Student: The target is a STAS domain-containing protein from Lebetimonas: MEVKVHNNTITIKGNITTIADAEQIINILHSINDKDIIIIKILESFALPSSIIGELLKLHDMGKKIVLEVRDPVLYELIDDLNLTKTFSVKRI

The starting nanobody is: QVQLQESGGGLVQAGGSLRLSCAASRSLDGIYELNWYRQPPGMQRELVATIFKRGSTIYADSVKGRFTISRDRARNTVYLQMNSLKPEDTGVYYCNAVEIRPGRRSIENYWGQGTQVTVSS

Structure prediction before any mutation:
Amino acid sequence: MEVKVHNNTITIKGNITTIADAEQIINILHSINDKDIIIIKILESFALPSSIIGELLKLHDMGKKIVLEVRDPVLYELIDDLNLTKTFSVKRI
Amino acid sequence: QVQLQESGGGLVQAGGSLRLSCAASRSLDGIYELNWYRQPPGMQRELVATIFKRGSTIYADSVKGRFTISRDRARNTVYLQMNSLKPEDTGVYYCNAVEIRPGRRSIENYWGQGTQVTVSS
Repeated sequence: MEVKVHNNTITIKGNITTIADAEQIINILHSINDKDIIIIKILESFALPSSIIGELLKLHDMGKKIVLEVRDPVLYELIDDLNLTKTFSVKRI
Repeated sequence: QVQLQESGGGLVQAGGSLRLSCAASRSLDGIYELNWYRQPPGMQRELVATIFKRGSTIYADSVKGRFTISRDRARNTVYLQMNSLKPEDTGVYYCNAVEIRPGRRSIENYWGQGTQVTVSS
């Protein structure tokens, strides 16, 4: 897994497969918590660990606007199954 | 509440196979993800495999091609088929179920007690 941060945008390449991977992403989210809008681009992963979903929900409840950009249609369907596409302002890329 | 119980661990020679089972106390239909974790001796617990509600799967790179996660919806059971086992696969294997409740915006984790897998060289 490779993660890059530019301003308010987090770009995730590869699969999220370990607790350490999820913790890395969560730590990055905390490092940009001064932004009102957070954009997360998920380029290759077809799934998203629930720990990251939980952190995004927490940020949303704090008043942040979350924009989740998803390439893989299977991941989109998983997020849609949770009724979170509006909450995370999901965009298909 | 979901109660989880693992079984199927044991001692096996390198190159061998084991099938782990995780029986749930109720239907798993509302569960977002079902996971197998393992804790090698003296190490942190690590994710091994995930099966999501819609049936997609992910694997740790170290087990990809050797391990298969699956579920039997009728028996409320999750399986981990472990083939071509290596000594580094030794550890306690835990079943984990994750429920996401959108209305409450909460995530619930359920864990089993673990089952020991020992792979001898």

Where do they meet?

Tutor: On a patch of helices and loops. Numbering each chain sequentially, binder Tyr32 and Glu33 in CDR1 sit at target Ser50. CDR2 covers target Phe46 to Leu48, Leu78 and Asp81, while CDR3 reaches target Ile53, His60, Asp61 and Leu82. All structures and outcomes here are computed, not measured.

Student: What about D29S+F52L+I58L? Binder Asp29 has no steady contact, Phe52 touches target Ala47, Leu48 and Leu78, and Ile58 touches target Phe46.

Tutor: It ranks higher and becomes the baseline. The pose shifts: Leu52 keeps target Ala47, Leu58 meets target Thr17 and Thr18, and Ser29 stays free. Binder Tyr59 gains a backbone-to-backbone hydrogen bond with target Ile19, which may outweigh Arg105's lost salt bridge to target Asp61.

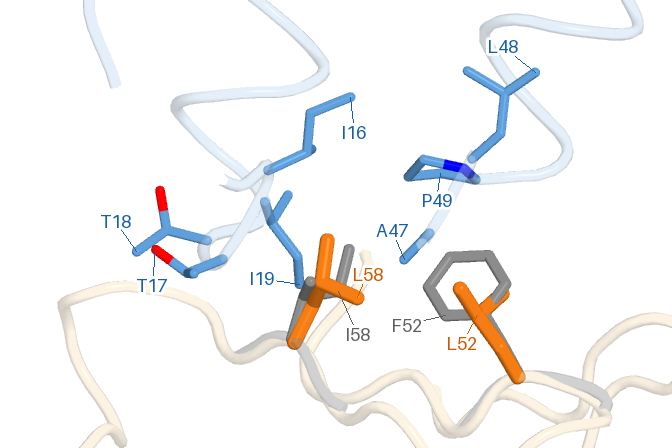
I58L and F52L near target Thr17, Thr18 and Ala47, with the old binder laid onto the new pose, old side chains gray, new ones orange and target residues blue. Dashes in these pictures mark polar contacts in a single prediction; the text counts only contacts that most of the models share.

Student: And L58I+R105G+I107L? Besides Leu58 on the threonines, this replaces Arg105, grazing target Leu57, His60 and Thr87, and Ile107, against target Ile53, Gly54 and Leu57.

Tutor: A predicted loss. Ile58 adds target Ile19 and Pro49, but Gly105 only brushes target Leu57 and Leu107 keeps just target Gly54. Thinner CDR3 packing may be responsible.

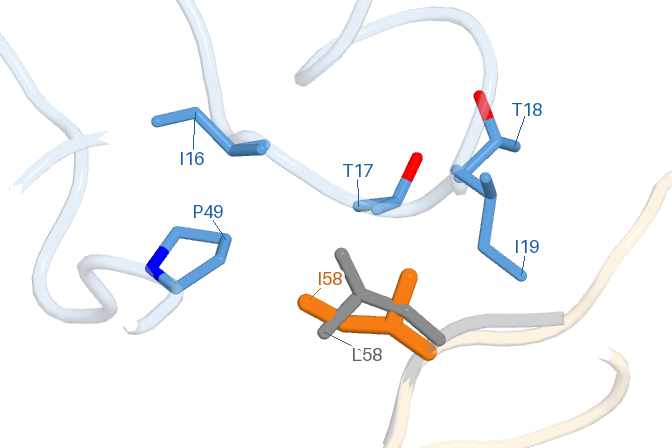
L58I beside target Thr17, Thr18, Ile19 and Pro49.

Student: Binder Tyr32 hydrogen-bonds to target Leu48's backbone and lies against Ser50, Ile53, Leu78 and Leu82. Glu33 hydrogen-bonds to target Ser50's side chain and backbone, and Tyr59 pairs with target Ile19. What does Y32E+E33N+Y59L do?

Tutor: It ranks far lower, with no reliable pose. Putting a charge where an aromatic ring meets hydrophobic residues is probably costly.

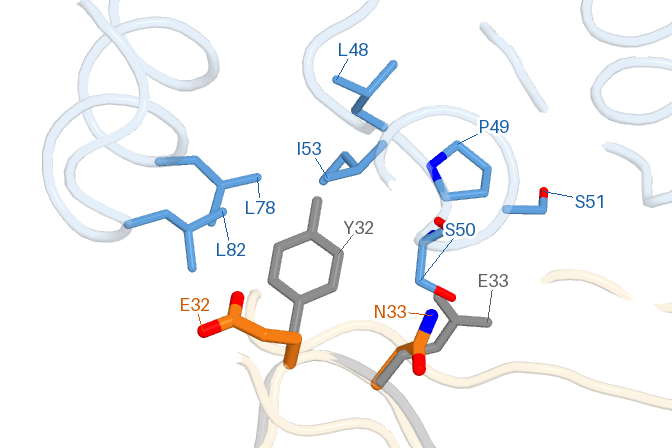
Y32E and E33N overlaid on the earlier pose, near target Leu48 and Ser50.

Student: How about E33W+L52P+T57Q+R105V? Glu33 holds target Ser50, Leu52 touches target Ala47, Thr57 grazes target Thr17, and Arg105's contacts are faint.

Tutor: The modelled interface deteriorates sharply, leaving the placement uncertain. Tryptophan cannot mimic a carboxylate's hydrogen bonding, and proline may distort CDR2.

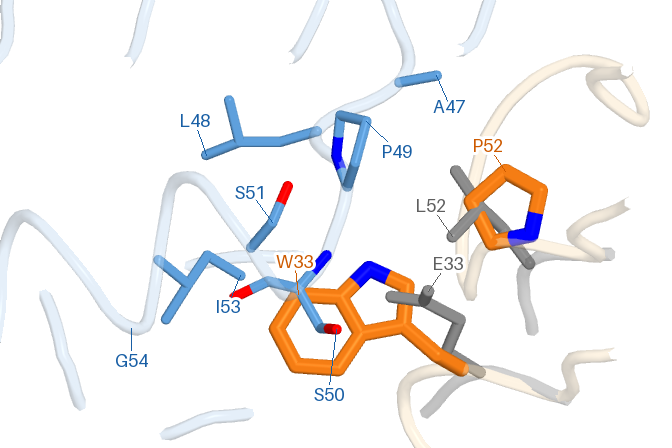
E33W and L52P overlaid on the earlier pose, near target Ala47 and Ser50.

Student: E33L+L52F+P102Y+I107M revisits binder Glu33, Leu52 and Ile107, and replaces Pro102, which rests on target Leu82 and Asn83. The result?

Tutor: A large predicted loss, without a trustworthy pose. The starting design accommodates Phe52, so suspicion falls more on losing Glu33's hydrogen bonds or crowding CDR3.

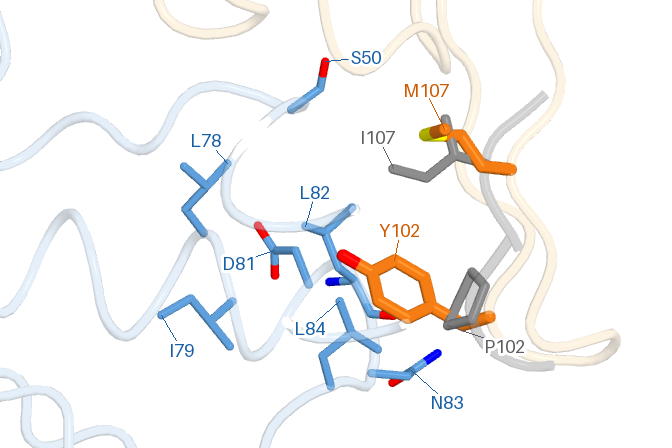
I107M and P102Y overlaid on the earlier pose, near target Ser50, Leu82 and Asn83.

Student: And Y32D+L52R+R54Y+L58I? Alongside binder Tyr32, Leu52 and Leu58, it changes Arg54, which leans on target Leu78.

Tutor: It ranks far lower and finds no convincing placement. Charges at binder positions 32 and 52 probably suit this largely nonpolar surface poorly.

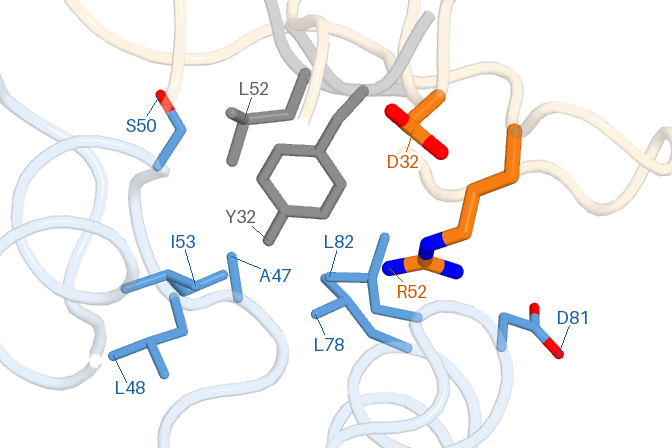
Y32D and L52R beside target Ala47, Leu48 and Leu78.

Student: What of Y32H+I100W+I107Q? All three old residues touch target Ile53, and Ile100 also meets target Leu82.

Tutor: It is expected to reduce affinity greatly, and no dependable pose emerges. Two more polar side chains and a bulky tryptophan may spoil the hydrophobic fit.

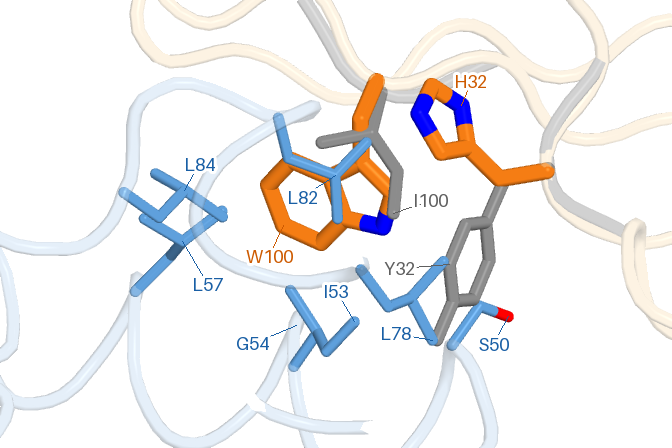
Y32H and I100W overlaid on the earlier pose, near target Ile53 and Leu82.

Student: In S56T+I107T+N109H, binder Ser56 starts out grazing target Phe46 and Ala47, Ile107 lies along the target's Ile53 helix, and Asn109 has no steady partner. What happens?

Tutor: The modelled interface improves, making this the baseline. Thr56 settles against target Ala47, perhaps through its added methyl group. Thr107 only brushes the target and His109 stays free, so contacts explain the gain incompletely.

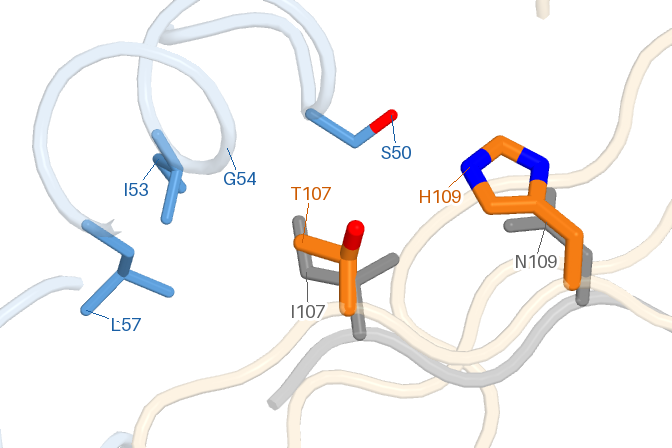
I107T and N109H with target Ser50, Ile53, Gly54 and Leu57.

Student: Binder Arg54 now adds a salt bridge to target Asp81 and a hydrogen bond to target Val74's backbone. Leu52 and Pro102 keep their partners, and Ser106 grazes target Leu57. How does L52Y+R54M+P102S+S106N fare?

Tutor: It ranks far lower. Met54 keeps only target Leu78, and Tyr59's bond to target Ile19 disappears. Those losses seem to outweigh new contacts, including Tyr52 on target Leu48, Ser102's hydrogen bond to target Leu82's backbone, and Arg105's restored salt bridge.

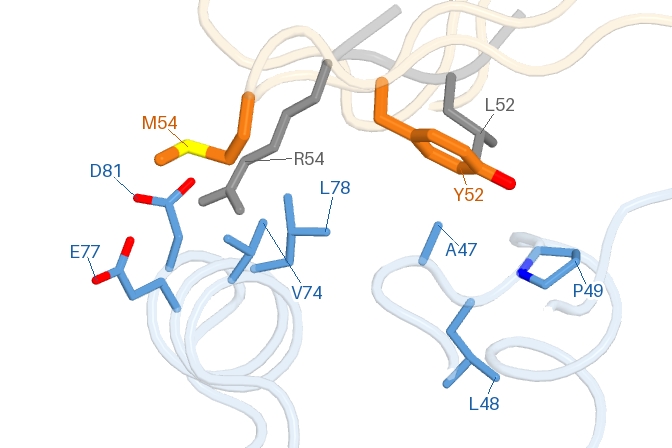
R54M and L52Y beside target Leu48, Val74, Leu78 and Asp81.

Student: And Y32I+P102I+T107G? Binder Tyr32 and Pro102 share target Leu82, while Thr107 skims target Ser50, Gly54 and Leu57.

Tutor: A large predicted loss, with the pose unresolved. Isoleucine lacks tyrosine's ring and hydroxyl, suggesting that hydrophobicity alone is insufficient there, though the CDR3 replacements may contribute.

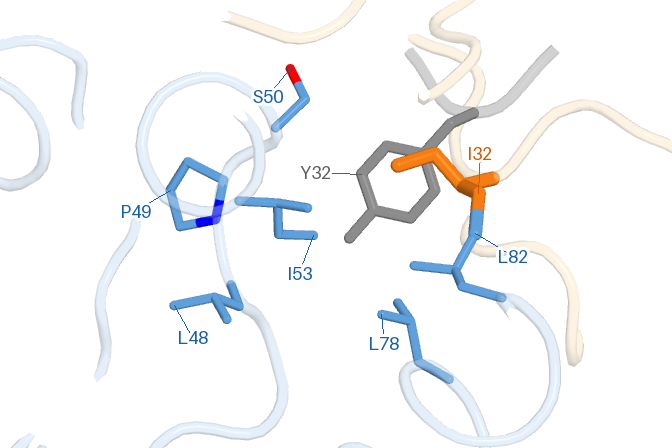
Y32I among target Leu48, Ile53, Leu78 and Leu82.

Student: Y32I+E33Q+V98I replaces three binder residues touching target Ser50. What follows?

Tutor: The modelled interface deteriorates severely, and no credible pose remains. Glutamine and the larger Ile98 are modest changes, so losing the tyrosine is a plausible cause, though it is not isolated.

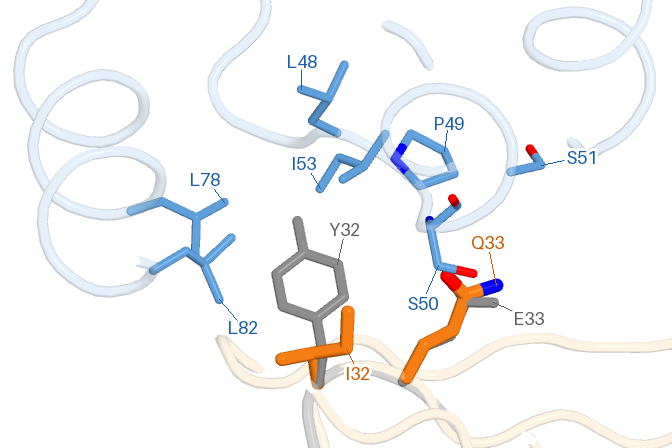
Y32I and E33Q overlaid on the earlier pose, around target Ser50.

Student: What about L34V+K53I+I100V+R105L? Binder Leu34 and Lys53 lack steady contacts, Ile100 touches target Ile53 and Leu82, and Arg105 skims the area around target His60 and Asp61.

Tutor: It is expected to enhance affinity and becomes the baseline. Val100 keeps both partners, while Leu105 rests against target His60 and Asp61, perhaps fitting better than flexible arginine. Binder Ile53 grazes target Leu78, Val34 stays free, and Pro102 moves to target Leu84. No single replacement can take the credit.

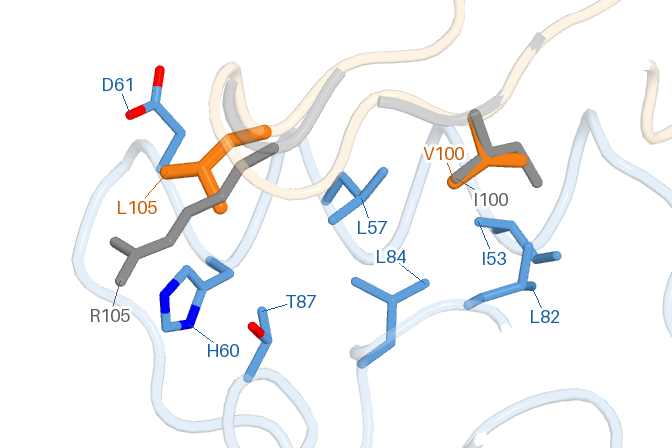
I100V and R105L beside target Ile53, His60, Asp61 and Leu82.

Student: And Y32M+E33L+S106T? Tyr32 and Glu33 still bond to target Leu48 and Ser50, and Ser106 brushes target Leu57.

Tutor: It ranks far lower, with no reliable placement. Methionine and leucine probably cannot make up for those hydrogen bonds.

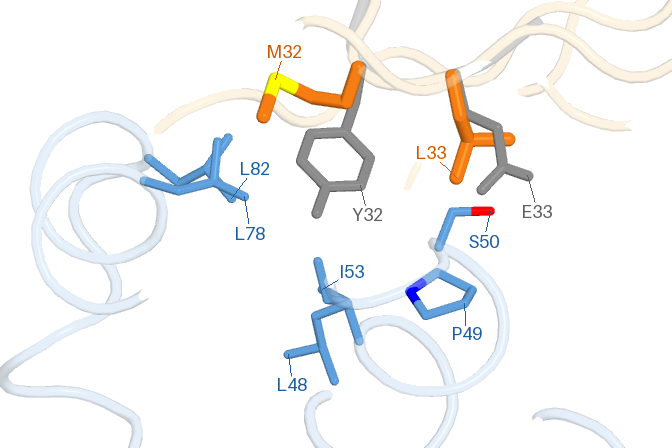
Y32M and E33L overlaid on the earlier pose, near target Leu48 and Ser50.

Student: What does Y32G+E33L+S106M do at those same contacts?

Tutor: It brings a large predicted loss and an uncertain pose. Glycine removes the side chain altogether, likely sacrificing packing as well as hydrogen bonding.

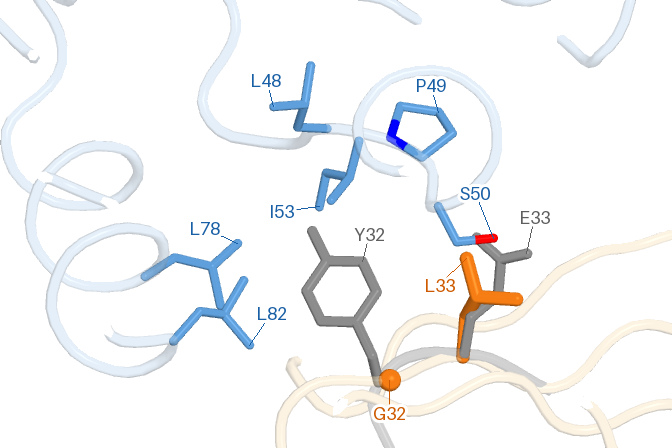
Y32G and E33L overlaid on the earlier pose, near target Ser50, Ile53 and Leu78.

Student: How about L58I+Y59W+S106D? Leu58 lies on target Thr17 and Thr18, Tyr59 pairs with target Ile19, and Ser106 skims target Leu57.

Tutor: It ranks lower. Trp59 keeps the backbone bond, Asp106 keeps its light touch, and Ile58 adds target Ile19 and Pro49. The contacts do not explain the loss.

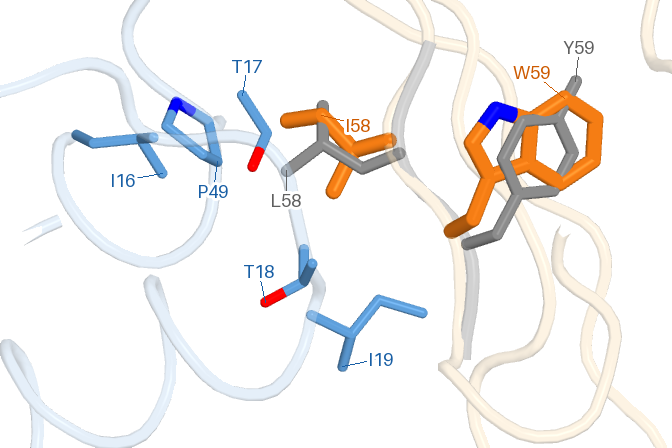
L58I and Y59W beside target Thr17, Thr18, Ile19 and Pro49.

Student: And Y32I+E33N+L58I, replacing the partners of target Leu48, Ser50 and the two threonines?

Tutor: Predicted affinity falls steeply, with no dependable pose. The tyrosine ring is gone, and asparagine may be too short to reproduce glutamate's bonds.

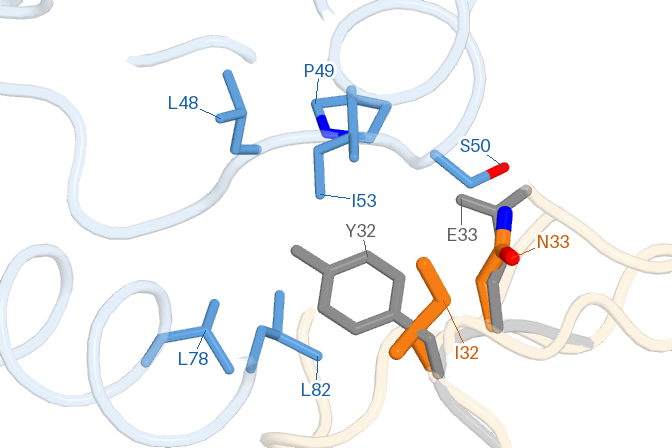
Y32I and E33N overlaid on the earlier pose, near target Leu48 and Ser50.

Student: Which design ranks highest overall?

Tutor: The one combining D29S+F52L+I58L, S56T+I107T+N109H and L34V+K53I+I100V+R105L. It ranks far above the start, with a confidently modelled interface: QVQLQESGGGLVQAGGSLRLSCAASRSLSGIYEVNWYRQPPGMQRELVATILIRGTTLYADSVKGRFTISRDRARNTVYLQMNSLKPEDTGVYYCNAVEVRPGRLSTEHYWGQGTQVTVSS

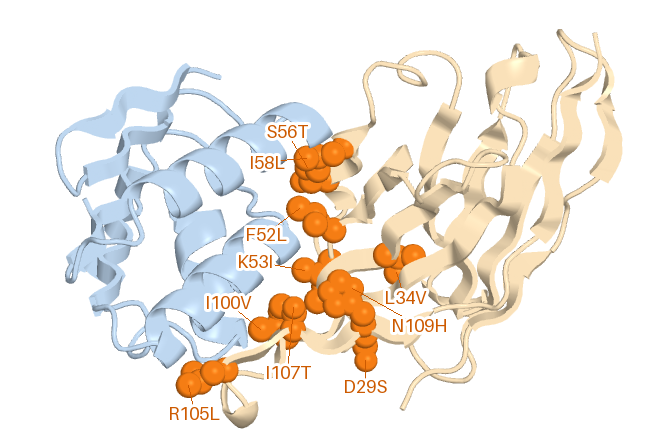
The final complex, with the target pale blue, the binder pale orange and side chains that differ from the start as orange spheres.

Student: So what does this target want from a binder?

Tutor: The predictions favor Tyr32, with its ring against target Ile53, Leu78 and Leu82 and its hydrogen bond to Leu48, beside Glu33 holding target Ser50. Every variant replacing either ranks far lower, although neither is changed alone.

In CDR2, they favor positively charged Arg54 opposite target Asp81, Leu52 and Thr56 against target Pro49 and Ala47, Leu58 on the threonines, and position 59's backbone paired with target Ile19. In CDR3, they favor modest nonpolar side chains: Val98, Val100, Pro102 and Leu105.

Since the replacements come in groups, the cautions are inferences: avoid losing the ring at binder position 32, the carboxylate at 33 or the charge at 54, and be wary of isoleucine at 58 despite its extra contacts.